The surface covered by this nanobody lies on a CENP-V/GFA domain-containing protein. It combines strands bearing methionine and phenylalanine with loops that mix nonpolar and acidic side chains.

Target sequence: MSRSGGCLCGKVRYEAKADPMMTGVCHCKNCQKQAGSAFSTLAAFQKADLSFSGEMSLYEDSDTDTGNTVKRFFCGTCGSPLYSQVPAQPDMAYLKTGTLDDTEGFVAMFHCWSSTKQDWVELNPDVPAFEQNPPG

Starting nanobody: EVQLVESGGGLVQPGRSLTLSCAASGFLVSKAAMTWYRQAPGKQRELVAFIIVSAGYYADSVKGRFTISRDNAKNSIYLQMNSLRPEDTALYYCAAYGIVSTASVRVARYWGQGTQVTVSS

Predicted complex (target, then binder):
């Protein structure tokens, strides 16, 4: 995986100055809709380690299974989702790894919200799967 | 090179305790997702415990009896197994999803050869 990426149209770019803290797959229904996919792939960074250029649009997703508002940042021109923030971890950013310049070598360390996983998706049984969010 | 070495297995009586160790080299356990798996004869391998950053998760069958922990100074993780039962008999594996790179990020899966735990009267 690279440390840089951006949206489909190129107007939003980002760079990380440190490695991500973890990588995962989220199967929650809101992530499915936001990604337009069966799941969302993510890498967690300290927000201070990410720098962005270009303007992003924000959707404050308050209708979540946890009752918490999730801030979902995306490119307003092309619609590419870039990252999300959750109130319980305000210093963390969950980057959408599909926007990385080089996605080779992505491996999910865990799956979350497997309780809402689409039935046809098969998980590697050796990868931890949580019915909701992982602890911590 | 990445290496994981498990130790601490053995033969113990039901109700007793063991501590398993997994020493890592080639990456920092503080920056990895670390997992204990076990495989009993004739059974599928199952996840036992998982630690990422400072938080632990446990399979239902071991909750309250097993504790995963990390010692960053020794670059090692541990599995404290209390109140052992015969059904805990298995080969126990340490595994890691390590992040290795300075120019590009590589998350890759590594594991050791395992340490045998046998719980029998």

Every structure and binding outcome here is computed, and none has been measured. Residues are numbered sequentially along each chain, without an antibody numbering scheme. Each mutant is made from, and compared with, the best design so far, called the parent.

## Mutant 1

Q: Following Y97L/I99P/T102S, how does predicted binding compare with the parent's?

A: It is comparable, and the starting design remains the parent. All three edits lie in CDR3, where they remove an aromatic ring, constrain the backbone with proline and trim a methyl group. Neither design can be placed reliably on the target, so there are no contacts to compare.

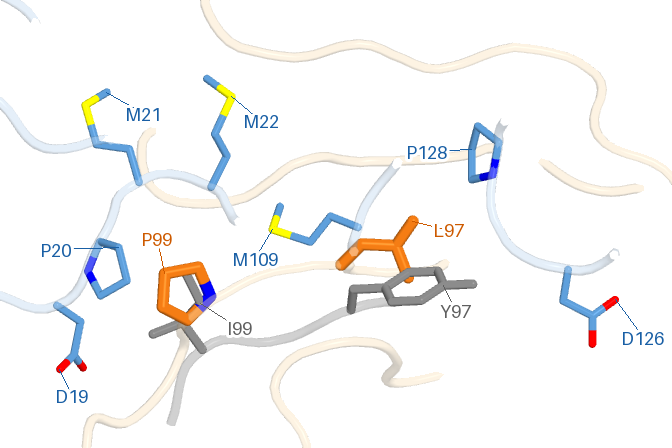
Binder edits Y97L/I99P are shown with old side chains in gray, new ones in orange and target residues, including Asp19, Met22 and Met109, in blue. These views use one predicted model apiece and draw its polar contacts as dashes; some don't hold up in repeat predictions, and the text doesn't count them.

## Mutant 2

Q: Is the binder improved by T35K/V107T/R109Y?

A: It appears not; predicted binding worsens, and the edits are dropped. CDR1 gains a positive charge, while CDR3 loses one and trades a valine for a polar residue of similar shape. With no dependable pose for either design, the cause is unknown.

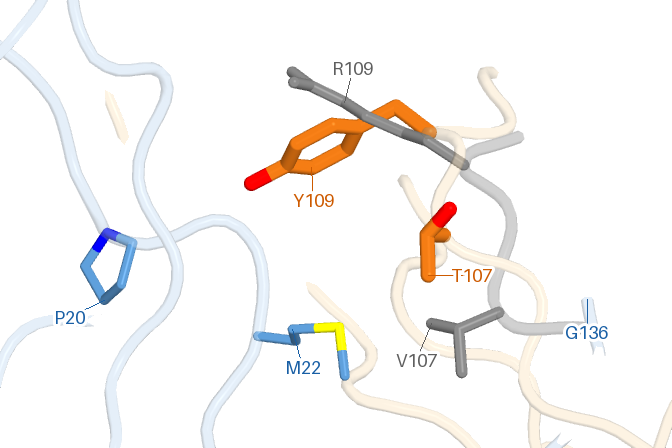
V107T/R109Y is shown near target Pro20, Met22 and Gly136, with the parent laid onto the mutant's pose.

## Mutant 3

Q: Would the Y57V/T102Y/V107H mutant be expected to bind less well than the parent?

A: Yes, less well, so the parent stays. An aromatic ring leaves CDR2, and two larger side chains enter CDR3. The binder's placement is again too uncertain for contacts to explain the result.

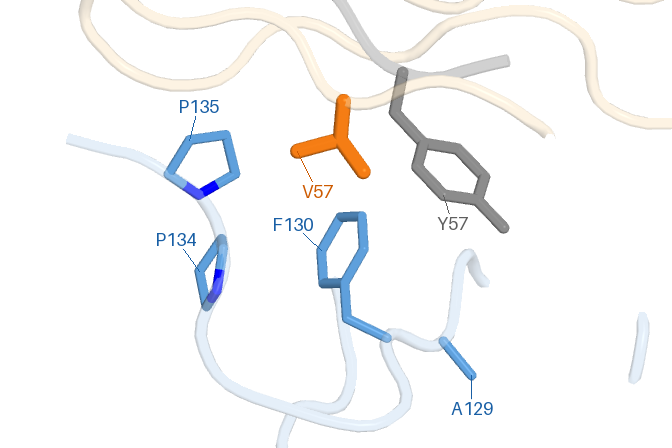
Y57V is shown with target Ala129, Phe130, Pro134 and Pro135.

## Mutant 4

Q: Is modelled binding enhanced by A103T?

A: Yes, it is enhanced, and this mutant becomes the parent. Threonine adds a hydroxyl and a branch beside the CDR3 backbone, yet binder Thr103 makes no consistent contact with the target. The benefit may come from a change in the loop's preferred shape, though the contacts cannot establish this.

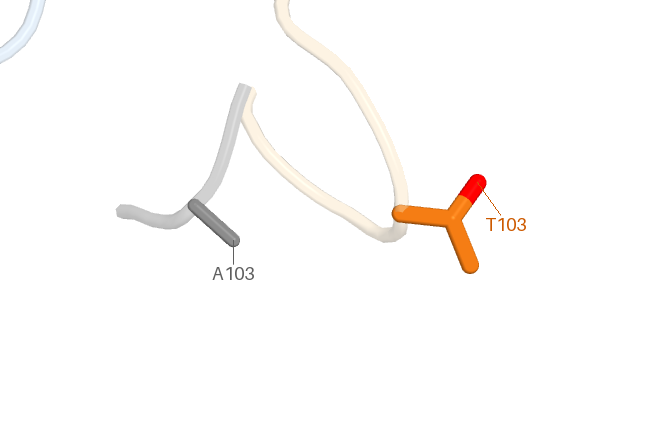
A103T is shown with the parent laid onto the mutant's pose and no target residue near enough to draw.

## Mutant 5

Q: Does G56I/Y97L/T102S make the nanobody bind better in the model?

A: Yes, predicted binding goes up, and all three edits carry forward. In CDR3, Tyr97 lies against target Val107, Met109 and Val127, whereas the smaller Leu97 keeps only Met109. In CDR2, Gly56 grazes target Pro135, and its replacement Ile56 grazes Phe130. Binder position 102 has no lasting contact in either form.

Binder Arg109 also loses its hydrogen bond to the backbone of target Asp126. Leucine is a reasonable nonpolar partner for methionine, but these contacts do not explain the gain, and no single edit can be credited.

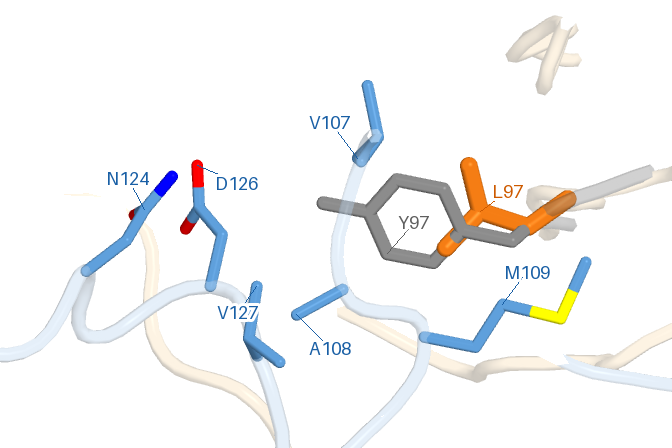
Y97L is shown among target residues including Val107, Met109, Asp126 and Val127.

## Mutant 6

Q: After F50L/L97I/R106L, how does the binder compare with the parent?

A: It is predicted to bind far worse and is set aside. In the parent, Phe50 of CDR2 rests on target Pro128 and Phe130. In CDR3, Leu97 meets target Met109, and Arg106 brushes target Met1 and Gly105. The mutant has no reliable pose. Losing the ring at 50 or moving the branch at 97 could spoil the nonpolar fit, but neither is tested alone.

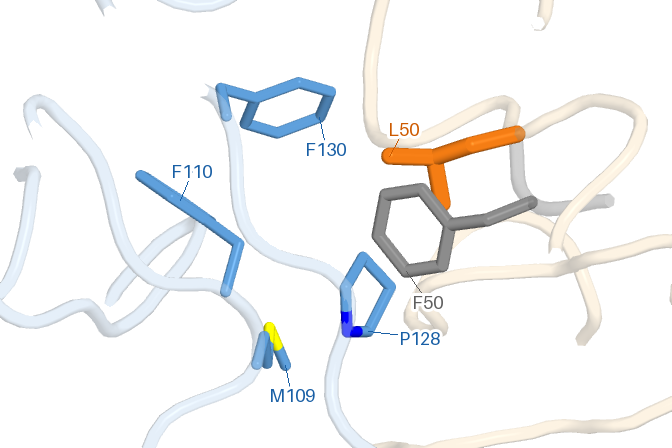
F50L is shown with target Met109, Phe110, Pro128 and Phe130.

## Mutant 7

Q: Would S101E leave the nanobody binding less well than the parent?

A: Yes, far less well by prediction, so serine stays. Ser101 in CDR3 hydrogen-bonds to target Asp19, while the glutamate mutant cannot be placed with confidence. Glutamate is longer, lacks serine's donor hydroxyl and would bring a negative charge toward another, which plausibly accounts for the loss.

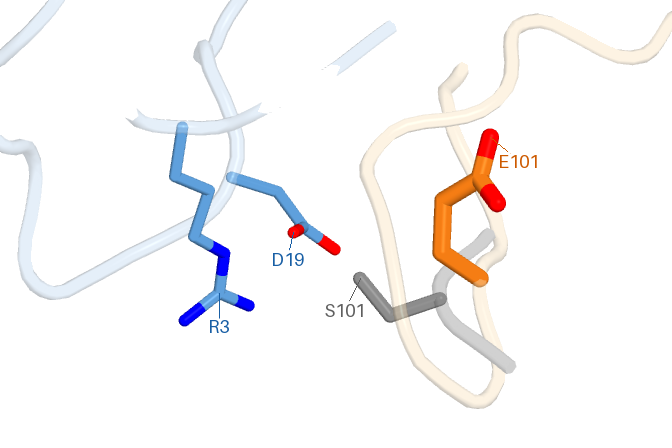
S101E is shown with target Arg3 and Asp19.

## Mutant 8

Q: Is binding expected to be enhanced by I99E/V105Y/V107Y?

A: No, it is greatly diminished in the model, and the parent stands. The parent's Ile99 lies against target Met109 and the stretch from Asp19 to Met22. Binder Val105 touches target Met1 and Asp19, and binder Val107 touches target Val107 and Met109. These binder valines also form backbone hydrogen bonds with target Met1 and Gly105, respectively.

No convincing pose emerges for the mutant. A charge in a largely nonpolar site and bulky rings in place of valines could each disrupt this part of CDR3.

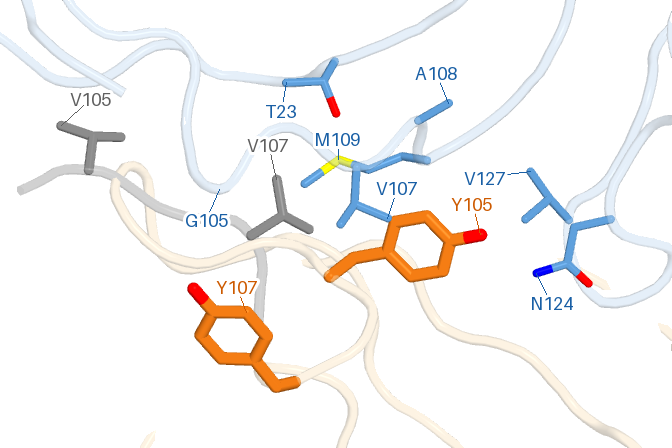
V105Y/V107Y is laid onto the parent's pose near target residues including Thr23, Gly105, Val107 and Met109.

## Mutant 9

Q: Does L97Y/S104T/V105L give better binding?

A: No, computed binding falls sharply, and the edits are discarded. In the parent's CDR3, Leu97 contacts target Met109, Ser104 skims target Met1, and Val105 sits against Met1 and Asp19 with a backbone hydrogen bond to Met1. Each replacement is larger, so crowding is possible, but the mutant's pose is too uncertain to check.

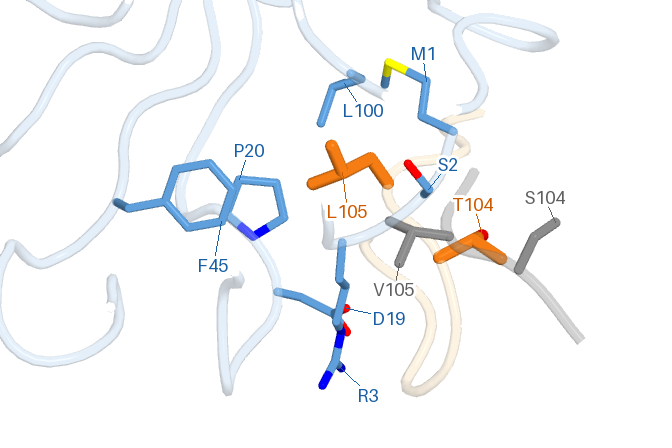
S104T/V105L is shown with target residues including Met1, Asp19, Pro20 and Leu100.

## Mutant 10

Q: With A55I/A108E/R109K, how does binding compare with the parent's?

A: It is predicted to be far better, making this the new parent. Ala55 in CDR2 only just reaches target Phe130, Pro134 and Pro135, whereas Ile55 nestles against Met22, Phe110, Phe130 and Pro134. In CDR3, position 108 has no persistent contact before or after. Arg109 grazes target Asp126 and Val127, and Lys109 grazes only Asp126.

Elsewhere, binder Ala33 and Phe50 gain contact with target Met109, and binder Val53 with target Met22. Binder Phe50 leaves target Phe130, Ile99 leaves Met22, and Val105 loses its backbone bond to Met1. Filling a hydrophobic patch with isoleucine is the likeliest explanation for the gain, although the three edits are not separated.

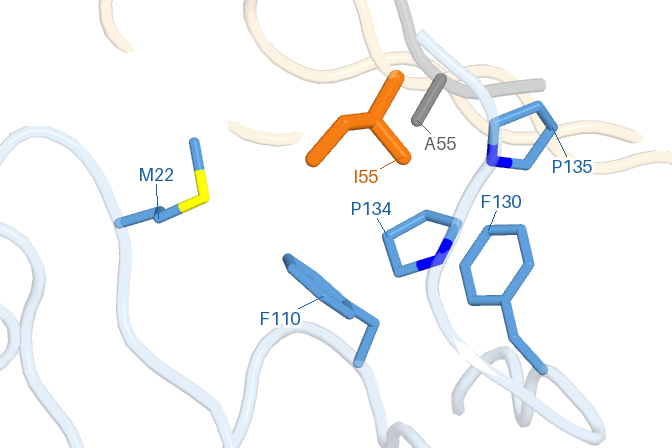
A55I is shown with target Met22, Phe110, Phe130, Pro134 and Pro135.

## Mutant 11

Q: Is this binder improved by Y57I?

A: It appears not; predicted binding becomes much worse, and tyrosine is kept. Tyr57 in CDR2 spans target Pro128 and Phe130, while Ile57 reaches only Phe130. Binder Ile52 gains target Met109, but binder Phe50 loses it, and framework Leu47 parts from target Asp126 and Val127. This wider rearrangement, perhaps prompted by isoleucine's branched shape, may matter more than the missing ring.

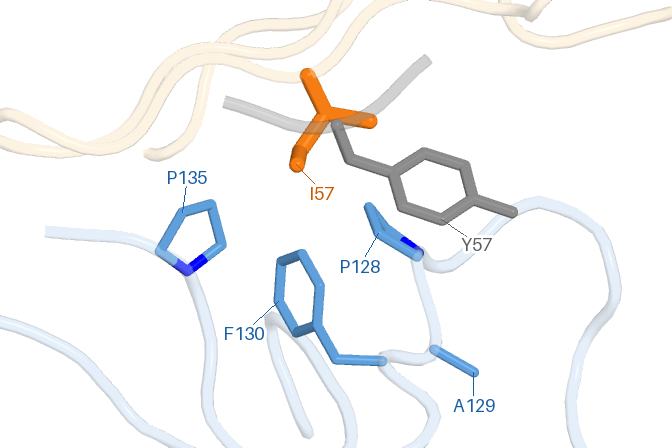
Y57I is shown with target Pro128, Ala129, Phe130 and Pro135.

## Mutant 12

Q: Would the S101T/T103Q/S104Y mutant bind less well than the parent?

A: Yes, it is expected to bind far less well and is not kept. In the parent's CDR3, Ser101 and Ser104 make backbone hydrogen bonds to target Arg3. Binder Thr103 rests on target Met1 and hydrogen-bonds to Asp102, while binder Ser104 touches Asp102 and bonds to the backbone of target Glu104. The mutant has no trustworthy pose, suggesting that this close polar network cannot accommodate one or more of the larger side chains.

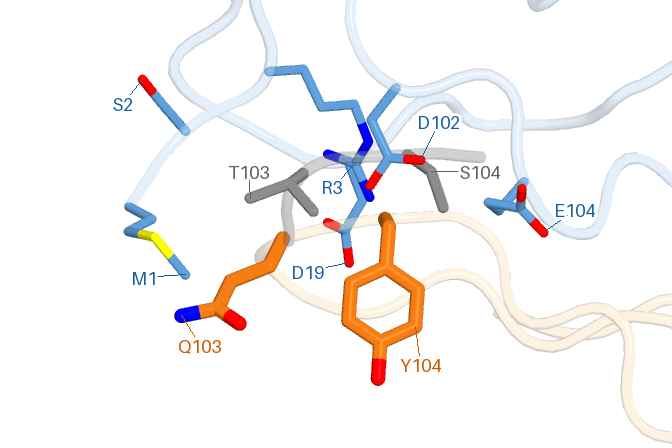
T103Q/S104Y is laid onto the parent's pose beside target residues including Met1, Arg3, Asp102 and Glu104.

## Mutant 13

Q: Is binding to the target enhanced by A33M?

A: No, predicted binding is greatly diminished, so alanine remains. Ala33 in CDR1 touches target Met109, and Met33 reaches Pro128 as well. However, binder Phe50 trades target Met109 for Phe130, and binder Leu47 loses target Asp126 and Val127. The longer side chain probably pushes its neighbours out of place, offsetting its own added contact.

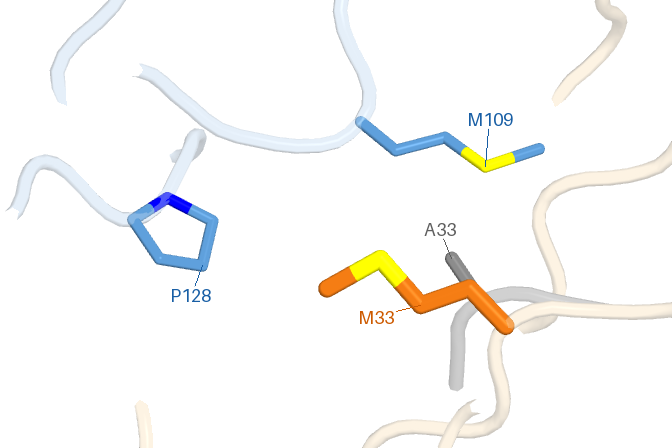
A33M is shown with target Met109 and Pro128.

## Mutant 14

Q: Does G98V make the nanobody bind the target better?

A: Yes, modelled binding rises, and the mutant becomes the parent. Neither glycine nor valine at this CDR3 position stays in contact with the target. Around it, binder Ile52 gains target Met109, Leu97 gains target Val107, and Val100 forms a backbone hydrogen bond to target Arg3. Binder Ser101 and Ser102 lose their backbone bonds to Arg3, and Val105 leaves target Phe106. Valine allows less backbone freedom than glycine, so it may hold the loop in a more suitable shape.

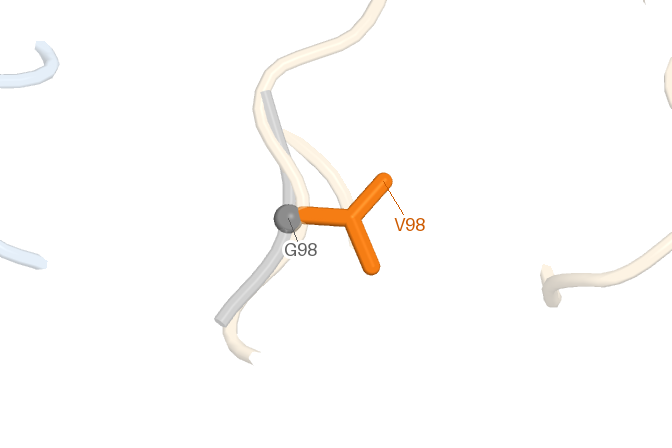
G98V is shown with no target residue close enough to draw.

## Mutant 15

Q: Following V107D, how does the binder compare with the parent?

A: Its computed binding is far worse, and valine stays. Binder Val107 in CDR3 lies against the target's own Val107 and shares a backbone hydrogen bond with target Gly105. Aspartate keeps the former contact but loses the bond. Binder Ile52 also leaves target Met22, Ile99 leaves Asp19, and Val100 loses its bond to Arg3. A carboxylate beside nonpolar surface is costly to strip of water, which may unsettle the loop.

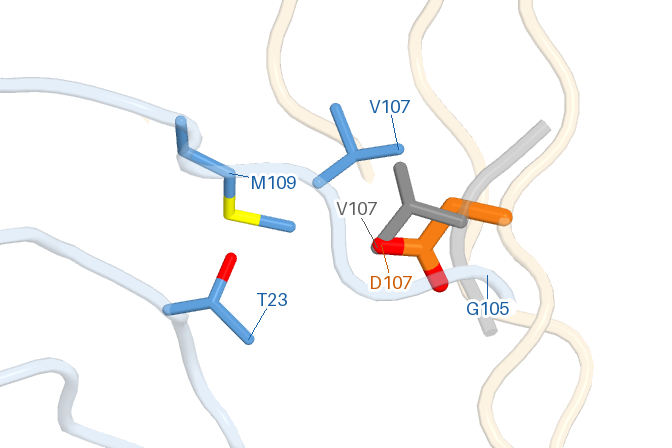
V107D is shown with target Thr23, Gly105, Val107 and Met109.

## Mutant 16

Q: Is the nanobody improved by I56T/V105Q/R106E?

A: It appears not; predicted binding drops steeply, and the parent is retained. In CDR3, Val105 sits among target Pro20, Ala43 and Leu100, but Gln105 merely brushes target Gly105. Binder Arg106 lies along target Glu104 and Gly105, whereas Glu106 finds no stable partner. In CDR2, the light contact at position 56 moves from target Phe130 to Pro134 and Pro135.

The whole binder shifts. Its Phe50 exchanges target Met109 for Phe130, Leu47 loses Val127, and Val53 loses Met22. A polar amide in a hydrophobic site and repulsion from target Glu104 are both plausible contributors.

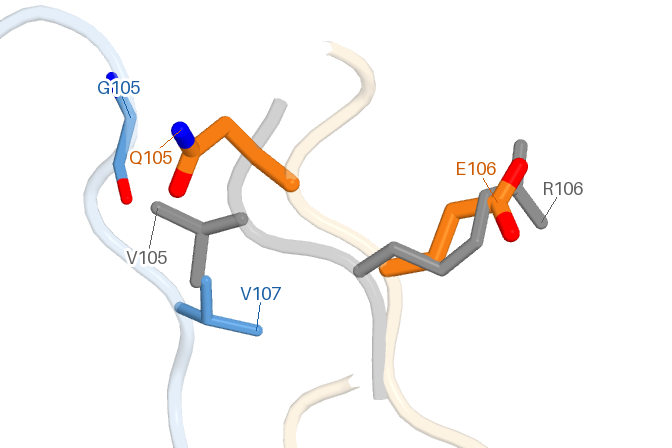
V105Q/R106E is shown near target Gly105 and Val107, with the parent laid onto the mutant's pose.

## Mutant 17

Q: Would the Y57S mutant bind less well than the parent?

A: No, it is predicted to bind about as well, and the parent is unchanged. Ser57 in CDR2 keeps tyrosine's contact with target Phe130 and loses Pro128, just as Ile57 does. Since only isoleucine is harmful, its shape seems a likelier problem than loss of the ring, though the two parents also differ by G98V.

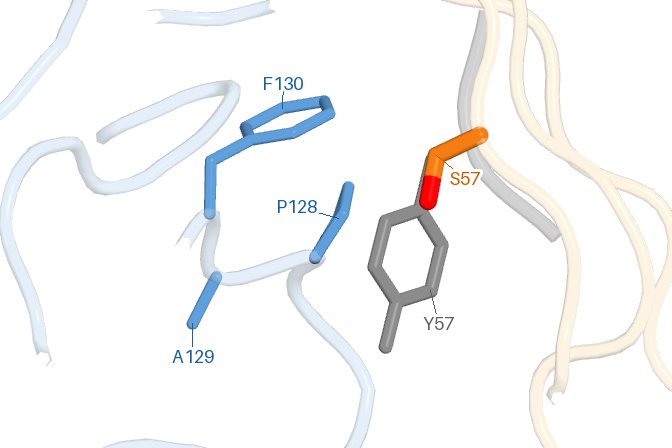
Y57S is shown with target Pro128, Ala129 and Phe130.

## What this target wants

The best design overall is mutant 14, which carries A55I/G56I/Y97L/G98V/T102S/A103T/A108E/R109K. It has a confidently modelled interface and is predicted to bind far better than the start.

Final nanobody: EVQLVESGGGLVQPGRSLTLSCAASGFLVSKAAMTWYRQAPGKQRELVAFIIVSIIYYADSVKGRFTISRDNAKNSIYLQMNSLRPEDTALYYCAALVIVSSTSVRVEKYWGQGTQVTVSS

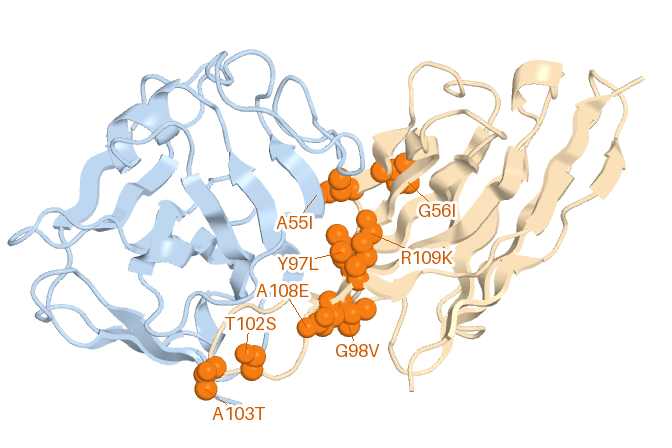
The final complex is shown with the target in pale blue, the binder in pale orange and side chains that differ from the start as orange spheres.

The predictions favor a closely fitted hydrophobic centre. Binder Ala33, Phe50, Ile52, Leu97 and Ile99 surround target Met109, and binder Ile55 covers target Met22, Phe110, Phe130 and Pro134. In the unedited framework, Leu47 meets target Val127 and Pro128, Tyr37 hydrogen-bonds to the backbone of target Asp126, and Arg45 forms a salt bridge with that aspartate.

In CDR3, they favor compact nonpolar residues at 105 and 107, and small hydroxyl-bearing ones at 103 and 104, beside target Asp102 and Glu104. Valine at 98 seems to help indirectly through loop shape. In CDR2, position 57 accepts tyrosine or serine.

Single edits argue against acidic residues at binder positions 101 and 107, methionine at 33 and isoleucine at 57. With less certainty, combined edits argue against removing the ring at 50, placing acids at 99 or 106, and enlarging 104 or 105.